The binder, a nanobody, covered a patch of strands and adjoining loops on a DUF736 family protein. This surface combined a largely nonpolar stretch, lined with isoleucine, leucine and tyrosine, with charged side chains and a proline-rich loop.

Target sequence: MATTIATLTQKTDGILEGVFATIRVNAPIAIIPNASKSSEEAPDYRVIHRKTGFEIGAGWNRIARQTGEEYLSVKLEAPEIGVIFGNLAPAPGGDPSKKVILWNNPD

Starting nanobody: EVQLVESGGGLVQAGESLRLSCAASGSLSNVDSAGWYRQPPGKQREGVAAIMLFNRTKYAESVKGRFAISKANAKNTVYLQMNSLRPEDTAVYYCKVRHGSAVYWGQGTQVTVSS

Computed backbone of the complex, before any changes:
């Protein structure tokens, strides 16, 4: 069972806004395009702490080699949280604007 | 529910160009991805090109530099510009859209490239 570490809503302008929440951290976040992307390897998007503007993560649009399925990877990194990997995915409940970040537990 | 209709396929000679269109019955503004897949004769369907979050594009290595994907949200249409076509590009081309957990496929349009 995957662990949800963020819940977000995609706004009409395409920006995602929501909350990163674990047992120790509750932070308002946004996911925005990486305006400075200059190479294919550079992140496609950034994760921002909404109150301070501090960047706490980055992410990539991916195609799974085995299945051809699109997926969205996320790396979160900040002094308060260390390094966390996850995937940005549709939320349960059928509303296409609702997204979650699922923790990519290495175990 | 979104319906997808491809058009623009046909028979062309190697080196020529085609532009495929995929008309959607609903908005494409905030879809999770929109793209093109193809099924060559006797082979499994493979990815060709996709537009994903924040309009970032991804291409299969075999088409990079020759094909260009675009999306016109005002027309609810996804395009695939196919330049420098080769016989190995012969396939049925399918439009695919993912919106949340829902995935929509078109019926396909045939592209045949003769030498």

Nothing here was made or assayed: all structures and binding effects were computed. Residues were numbered sequentially along each chain, without an antibody scheme. Each mutant was compared with the parent sequence, meaning the best design up to that point.

## Mutant 1: A34V and F54M

Binder A34, in CDR1, had no steady contact, while F54, in CDR2, lay against target I15, I31, I32, P33 and Y45. The mutant was predicted to bind better and became the parent sequence. M54 kept those partners and added G14 and L16, perhaps because a flexible chain followed the surface more closely than a ring. V34 made no steady contact either, but the changes were not tested apart.

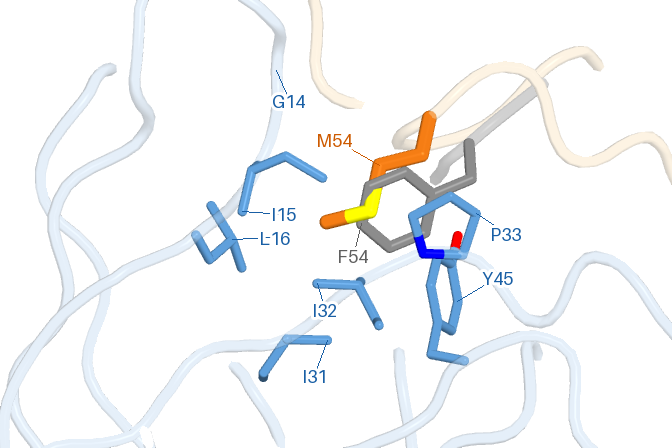
F54M beside target G14, I15, L16, I31, I32, P33 and Y45, with the old side chain gray, the new one orange and target residues blue. These views use one predicted model apiece and draw its polar contacts as dashes; the discussion ignores those that don't recur across predictions.

## Mutant 2: M54S

Serine replaced the methionine that spanned target G14 to L16, I31 to P33, and Y45. Predicted binding was sharply reduced. S54 hydrogen-bonded to Y45 but otherwise reached only P33, so a small polar group probably left too much nonpolar surface uncovered.

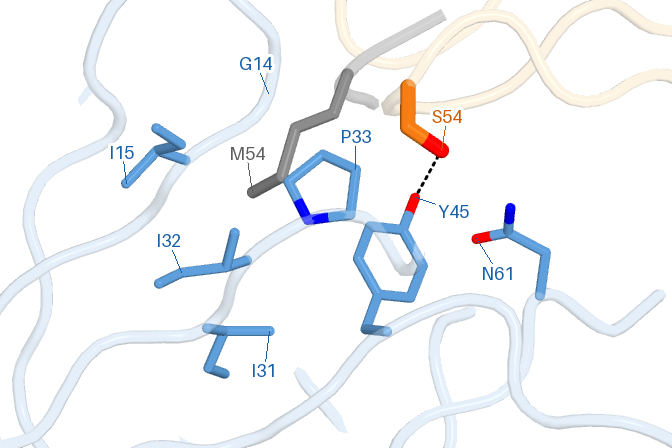
M54S with target G14, I15, I31, I32, P33, Y45 and N61.

## Mutant 3: G100Y

Binder G100, in CDR3, only grazed target P90, P96 and K99. With tyrosine there, the nanobody ranked far worse. No reliable binding pose emerged, leaving no contacts to interpret. Glycine may have allowed a close approach or a backbone shape that tyrosine could not.

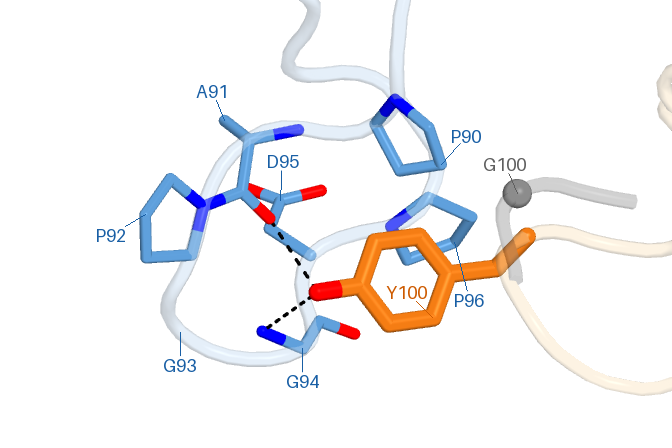
G100Y beside the target loop from P90 to P96.

## Mutant 4: D32S

Binder D32, in CDR1, formed a salt bridge with target K99. Exchanging it for serine was computed to be strongly unfavorable. S32 still hydrogen-bonded to the lysine, which suggested that the negative charge mattered beyond the hydrogen bond alone.

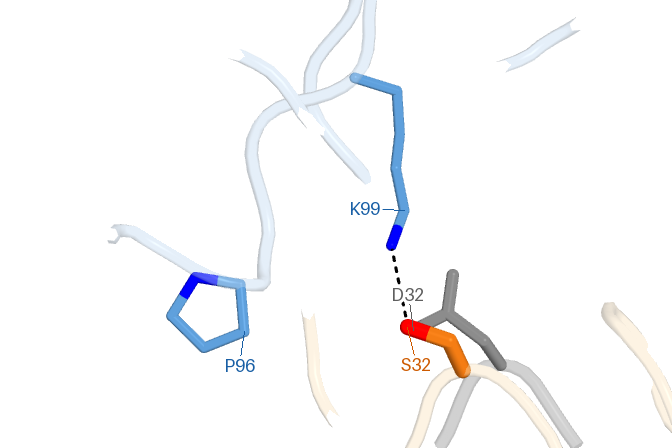
D32S with target P96 and K99.

## Mutant 5: L53W and R98S

Binder L53, in CDR2, rested on target Y45 and made a backbone hydrogen bond to it; R98, in CDR3, formed salt bridges with target E69 and E70. This mutant was predicted to bind much more weakly. W53 extended to Y71, L72 and L88, whereas S98 hardly met E70. Either the bulky indole or the lost charge could have outweighed the added packing.

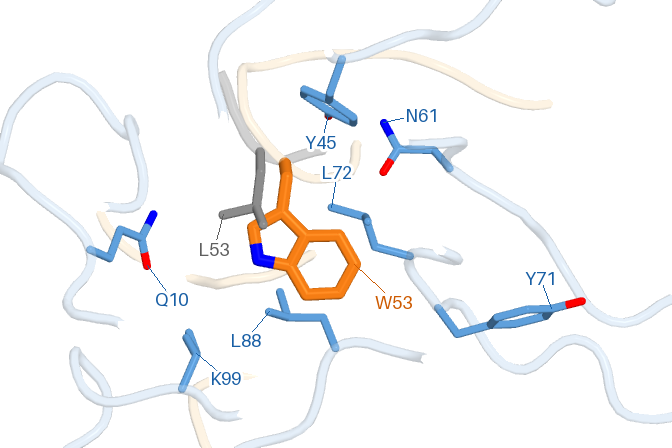
L53W among target Q10, Y45, N61, Y71, L72, L88 and K99.

## Mutant 6: G100F

Phenylalanine replaced the binder glycine that skimmed target P90, P96 and K99. The result ranked far worse, and its placement on the target was uncertain. Since phenylalanine lacks a hydroxyl, that group was unlikely to explain the tyrosine result; bulk or loss of glycine's flexibility fitted both.

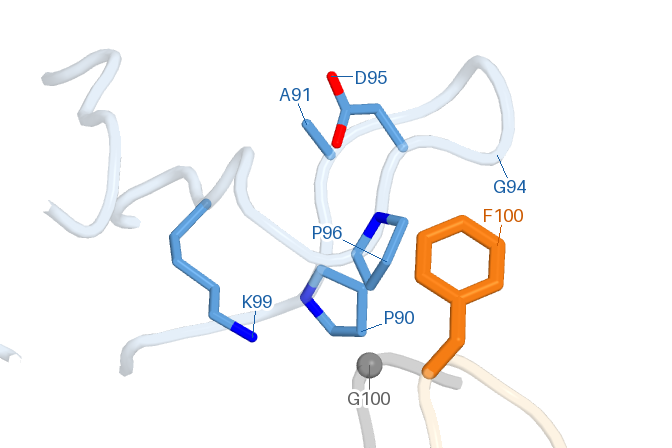
G100F near target P90, A91, G94, D95, P96 and K99.

## Mutant 7: D32S, M52R, G100A and S101A

Binder D32 paired with target K99, and M52, in CDR2, touched target N61 and E70. In CDR3, G100 brushed the target's proline-rich loop and S101 rested on its P90. Together the changes greatly reduced predicted binding, and no dependable pose was found. D32S had been costly alone, so the other changes could not be judged.

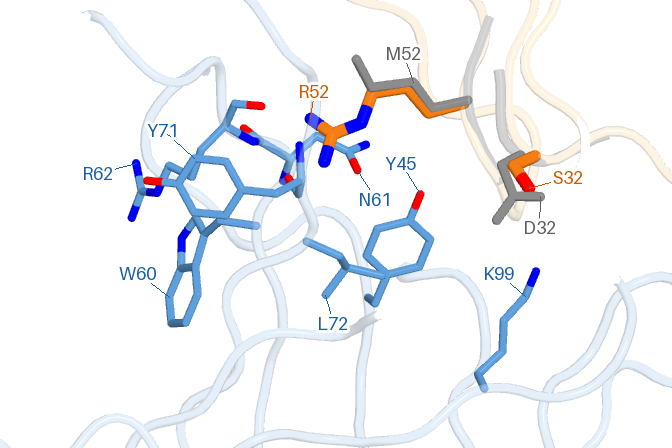
M52R and D32S, laid onto the parent's pose, near target Y45, N61, R62, Y71, L72 and K99.

## Mutant 8: N30S, D32E, S33D and G100M

In CDR1, binder N30 hydrogen-bonded to target Q10 and T12, D32 paired with target K99, and S33 grazed target E70. Binder G100 skimmed the proline-rich loop. The combination was computed to be highly unfavorable and gave no trustworthy pose. D33 might have repelled E70, but the loss of glycine was also suspect.

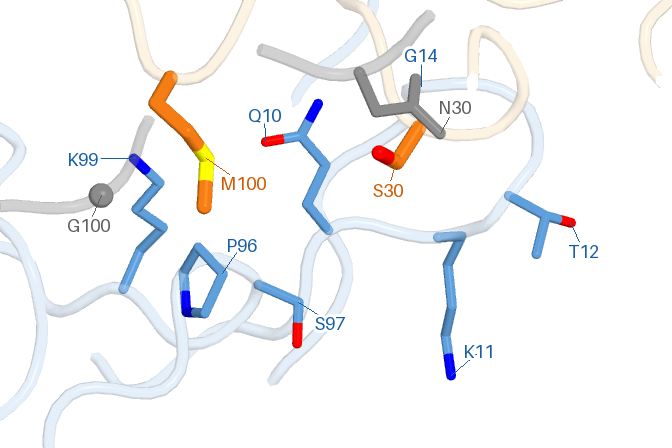
N30S and G100M with target Q10, K11, T12, P96, S97 and K99.

## Mutant 9: N30L, S33E, L53K and G100E

Binder N30 met target Q10 and T12, S33 lay near target E70, L53 sat on target Y45, and G100 bordered the proline-rich loop. The mutant ranked far worse, without a credible pose. An acid beside E70 and a lysine at a nonpolar site were plausible liabilities, though neither was isolated.

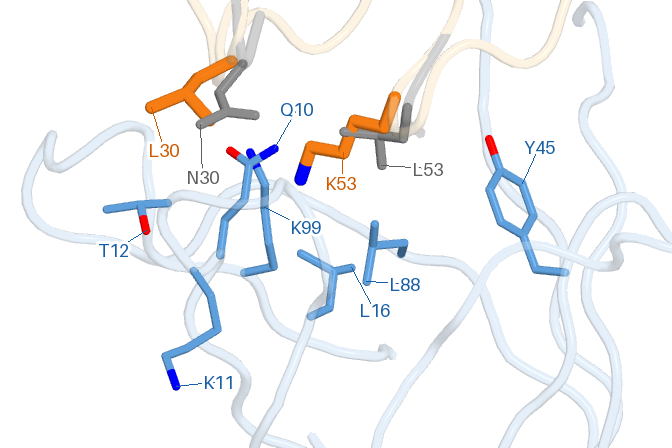
N30L and L53K, laid onto the parent's pose, near target Q10, T12, L16, Y45, L88 and K99.

## Mutant 10: G100Y and S101T

Binder G100 made only glancing contact, and S101 touched target P90. The pair was predicted to bind far worse. This time Y100 had a defined position, lying against P90, G94, D95 and P96 and hydrogen-bonding to the backbone of A91 and G94, while T101 stayed on P90. These added contacts did not explain the drop, which echoed G100Y alone.

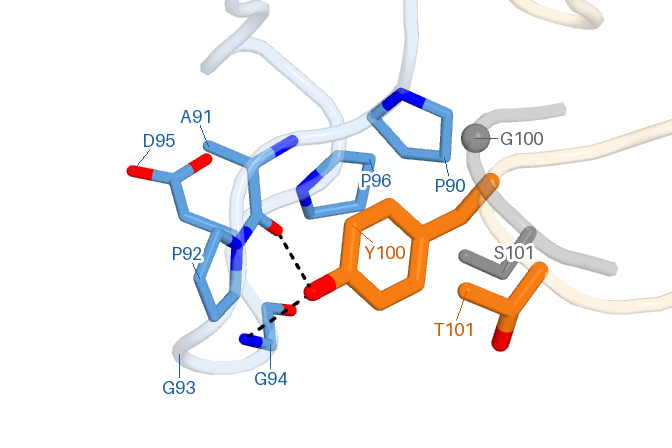
G100Y and S101T along target residues P90 to P96.

## Mutant 11: K58A

Binder K58, in CDR2, leaned on target I63. Trimming it to alanine improved predicted binding, and the change was carried forward. A58 touched N61, R62 and I63, and the binder's framework residues Y37 and G47 gained hydrogen bonds to the backbone of target E70 and G68, respectively. Removing a long, positive side chain near R62 probably let the surfaces settle closer.

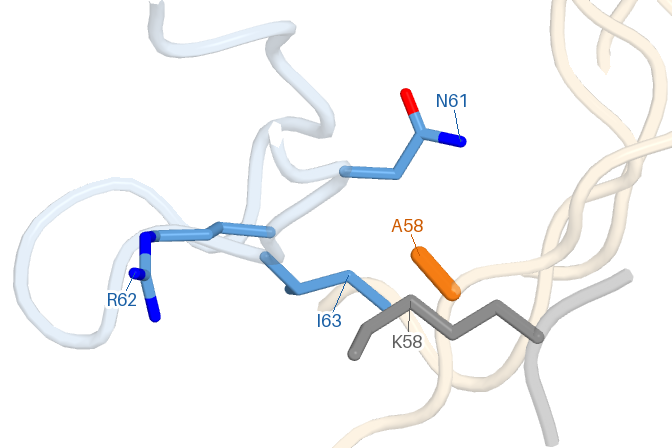
K58A with target N61, R62 and I63.

## Mutant 12: M52Y, H99L, G100I and S101M

Binder M52 contacted target N61, E70 and Y71, and H99 rested on target P96. Binder G100 and S101 lightly touched the same loop as H99. Predicted binding was heavily reduced, and the complex could not be modelled with confidence. Crowding in CDR3 was one possibility, but no single change could be blamed.

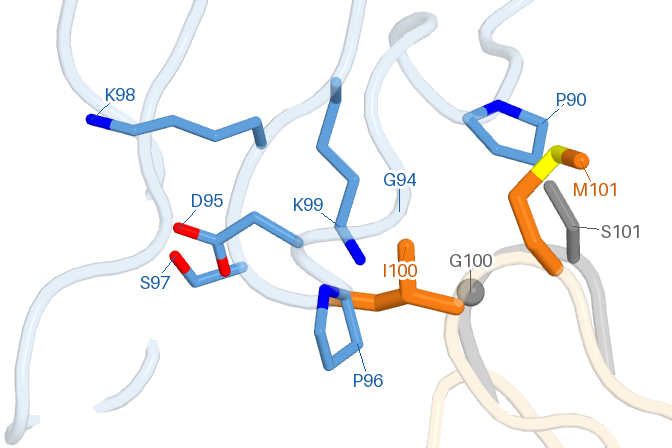
G100I and S101M, laid onto the parent's pose, beside target P90 and G94 to K99.

## Mutant 13: N30L, L53F, N55D and S101T

By now binder N30 only grazed target Q10. Binder L53 lay on target Y45, N55 in CDR2 had no steady partner, and S101 skimmed target P90. The mutant was predicted to bind more tightly, and all its changes entered the parent sequence. F53 kept Y45 and reached L16, L72, L88 and K99; L30 covered Q10 and T12; T101 sat on P90; and D55 remained free. Fuller nonpolar packing was the likely gain, although the credit could not be divided.

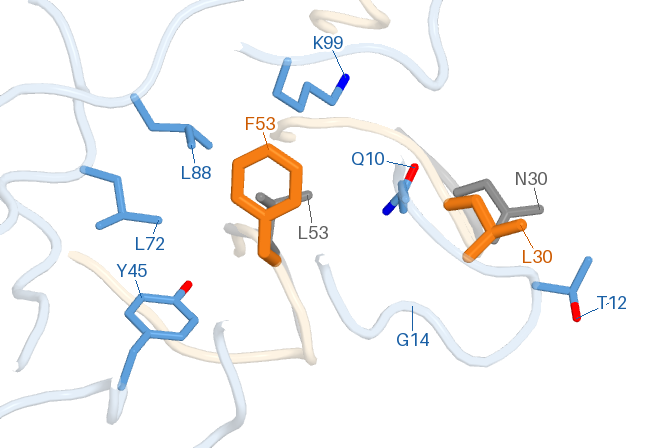
L53F and N30L among target Q10, T12, G14, Y45, L72, L88 and K99.

## Mutant 14: R98V

Binder R98 formed a salt bridge with target E70. With valine in its place, predicted binding was essentially unchanged, and arginine was retained. V98 scarcely reached E70, so this bridge appeared dispensable, perhaps because binder K96 also paired with that glutamate. In hindsight, this shifted suspicion in mutant 5 toward tryptophan, though the parent and the replacement for R98 differed.

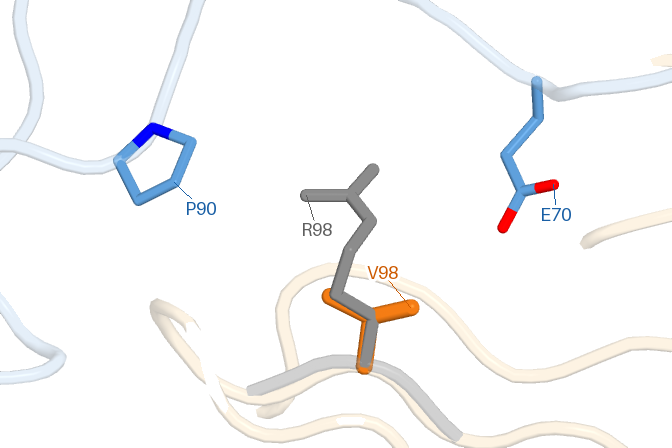
R98V with target E70 and P90.

## Mutant 15: L30Q and M54I

Binder L30 covered target Q10 and T12, and M54 spanned the nonpolar stretch from target G14 to Y45. The mutant ranked far worse. Q30 hydrogen-bonded to the T12 backbone, but I54 touched only G14, I15 and P33. Neighboring binder F53 also lost L16, K99 and its backbone bond to Y45. The shorter, branched isoleucine may have unsettled CDR2.

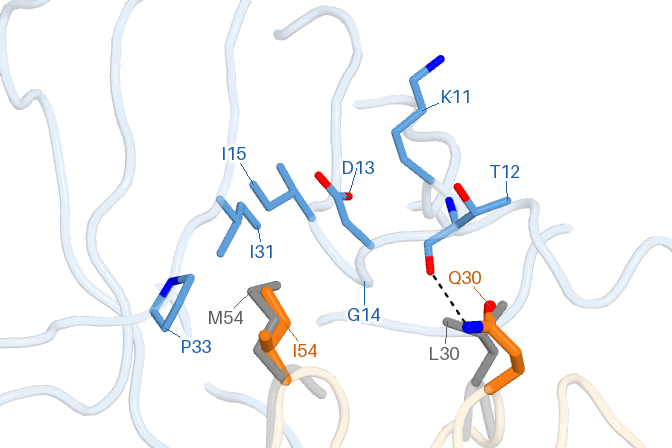
M54I and L30Q near target K11 to I15, I31 and P33.

## Mutant 16: M54I and Y59F

Binder M54 again started from its broad nonpolar contact, while Y59, in CDR2, brushed target I63. These changes were computed to be strongly unfavorable. F59 behaved like the tyrosine, but I54 retained only G14 and P33, and binder F53 again lost L16 and its bond to Y45. The repeated pattern pointed to isoleucine's shape, although M54I was never tried alone.

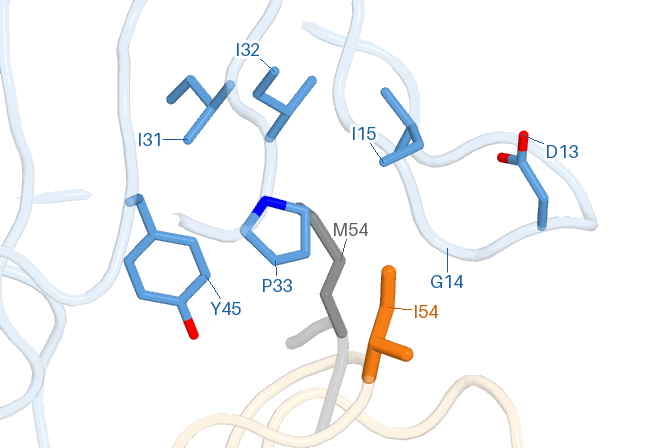
M54I with target G14, I15, I31, I32, P33 and Y45.

## Mutant 17: F53Y and G100R

Binder F53 sat among target L16, Y45, L72, L88 and K99, and G100 grazed the proline-rich loop. The mutant was predicted to bind more weakly. Y53 lost L16, and binder L30 left Q10 and T12. R100 lay on P90, G94 and P96 and hydrogen-bonded to the backbone of A91 and G94. A hydroxyl in nonpolar surroundings, the missing glycine, or both could have been responsible.

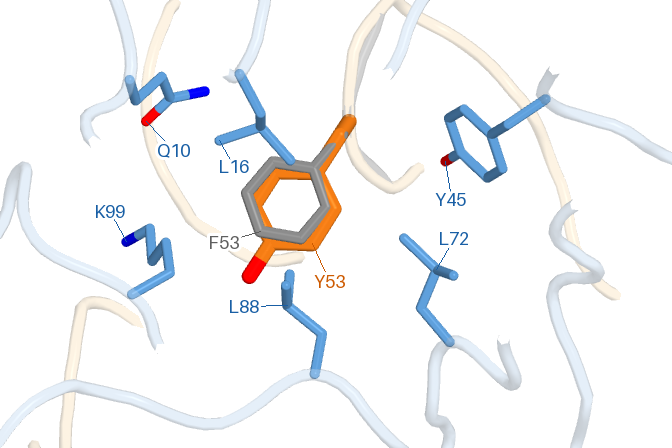
F53Y among target Q10, L16, Y45, L72, L88 and K99.

## Mutant 18: M54Y

Tyrosine replaced the binder methionine covering target G14 to L16, I31 to P33, and Y45. It ranked about level with the parent sequence, which was kept. Y54 lay against I15, I31, I32, P33 and Y45 and hydrogen-bonded to the backbone of L16 and I31. Its reach and these bonds probably offset the packing lost on G14 and L16.

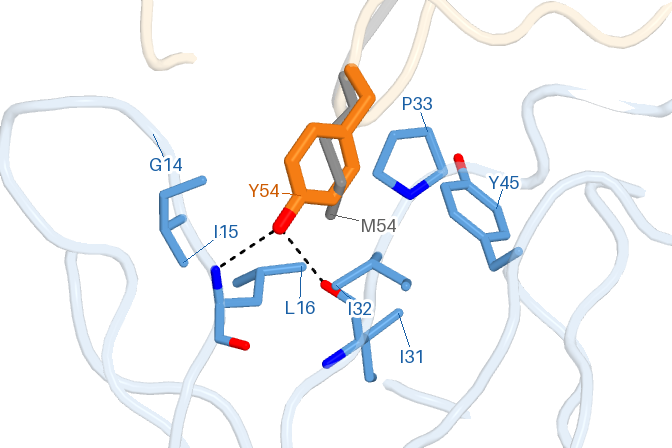
M54Y with target G14, I15, L16, I31, I32, P33 and Y45.

## What the target favored

The best design was mutant 13, which ranked far better than the start and had a confidently predicted interface. It carried N30L, A34V, L53F, F54M, N55D, K58A and S101T.

Final nanobody: EVQLVESGGGLVQAGESLRLSCAASGSLSLVDSVGWYRQPPGKQREGVAAIMFMDRTAYAESVKGRFAISKANAKNTVYLQMNSLRPEDTAVYYCKVRHGTAVYWGQGTQVTVSS

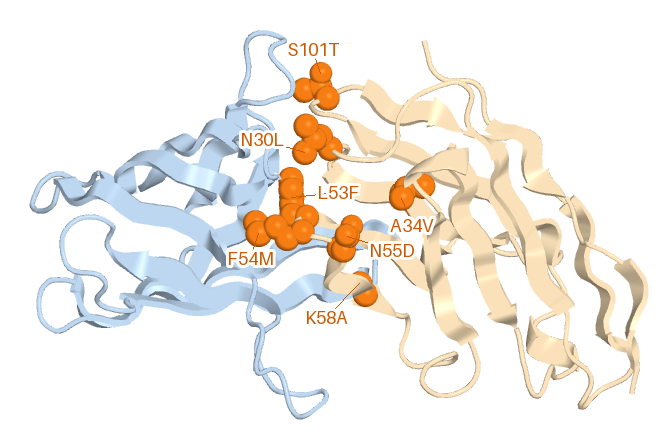
The final complex, with the target pale blue, the binder pale orange and side chains that differ from the start as orange spheres.

The predictions favored an interface built around CDR2. Binder position 54 needed a side chain with enough reach to cover target I15, I31, I32, P33 and Y45, such as methionine or tyrosine. Phenylalanine at binder 53 suited the site formed by target L16, Y45, L72 and L88, and leucine at 30 covered target Q10 and T12, though both arrived with other changes. Aspartate at binder 32 was preferred opposite target K99, and a small alanine at 58 beside target N61 to I63. The salt bridge from binder R98 appeared optional.

The predictions argued against serine at binder 32 or 54, probably against isoleucine at 54, and less certainly against tryptophan or tyrosine at 53. They also favored leaving binder G100 alone: every mutant that replaced it ranked worse, even when new contacts formed, although only tyrosine and phenylalanine were tried singly.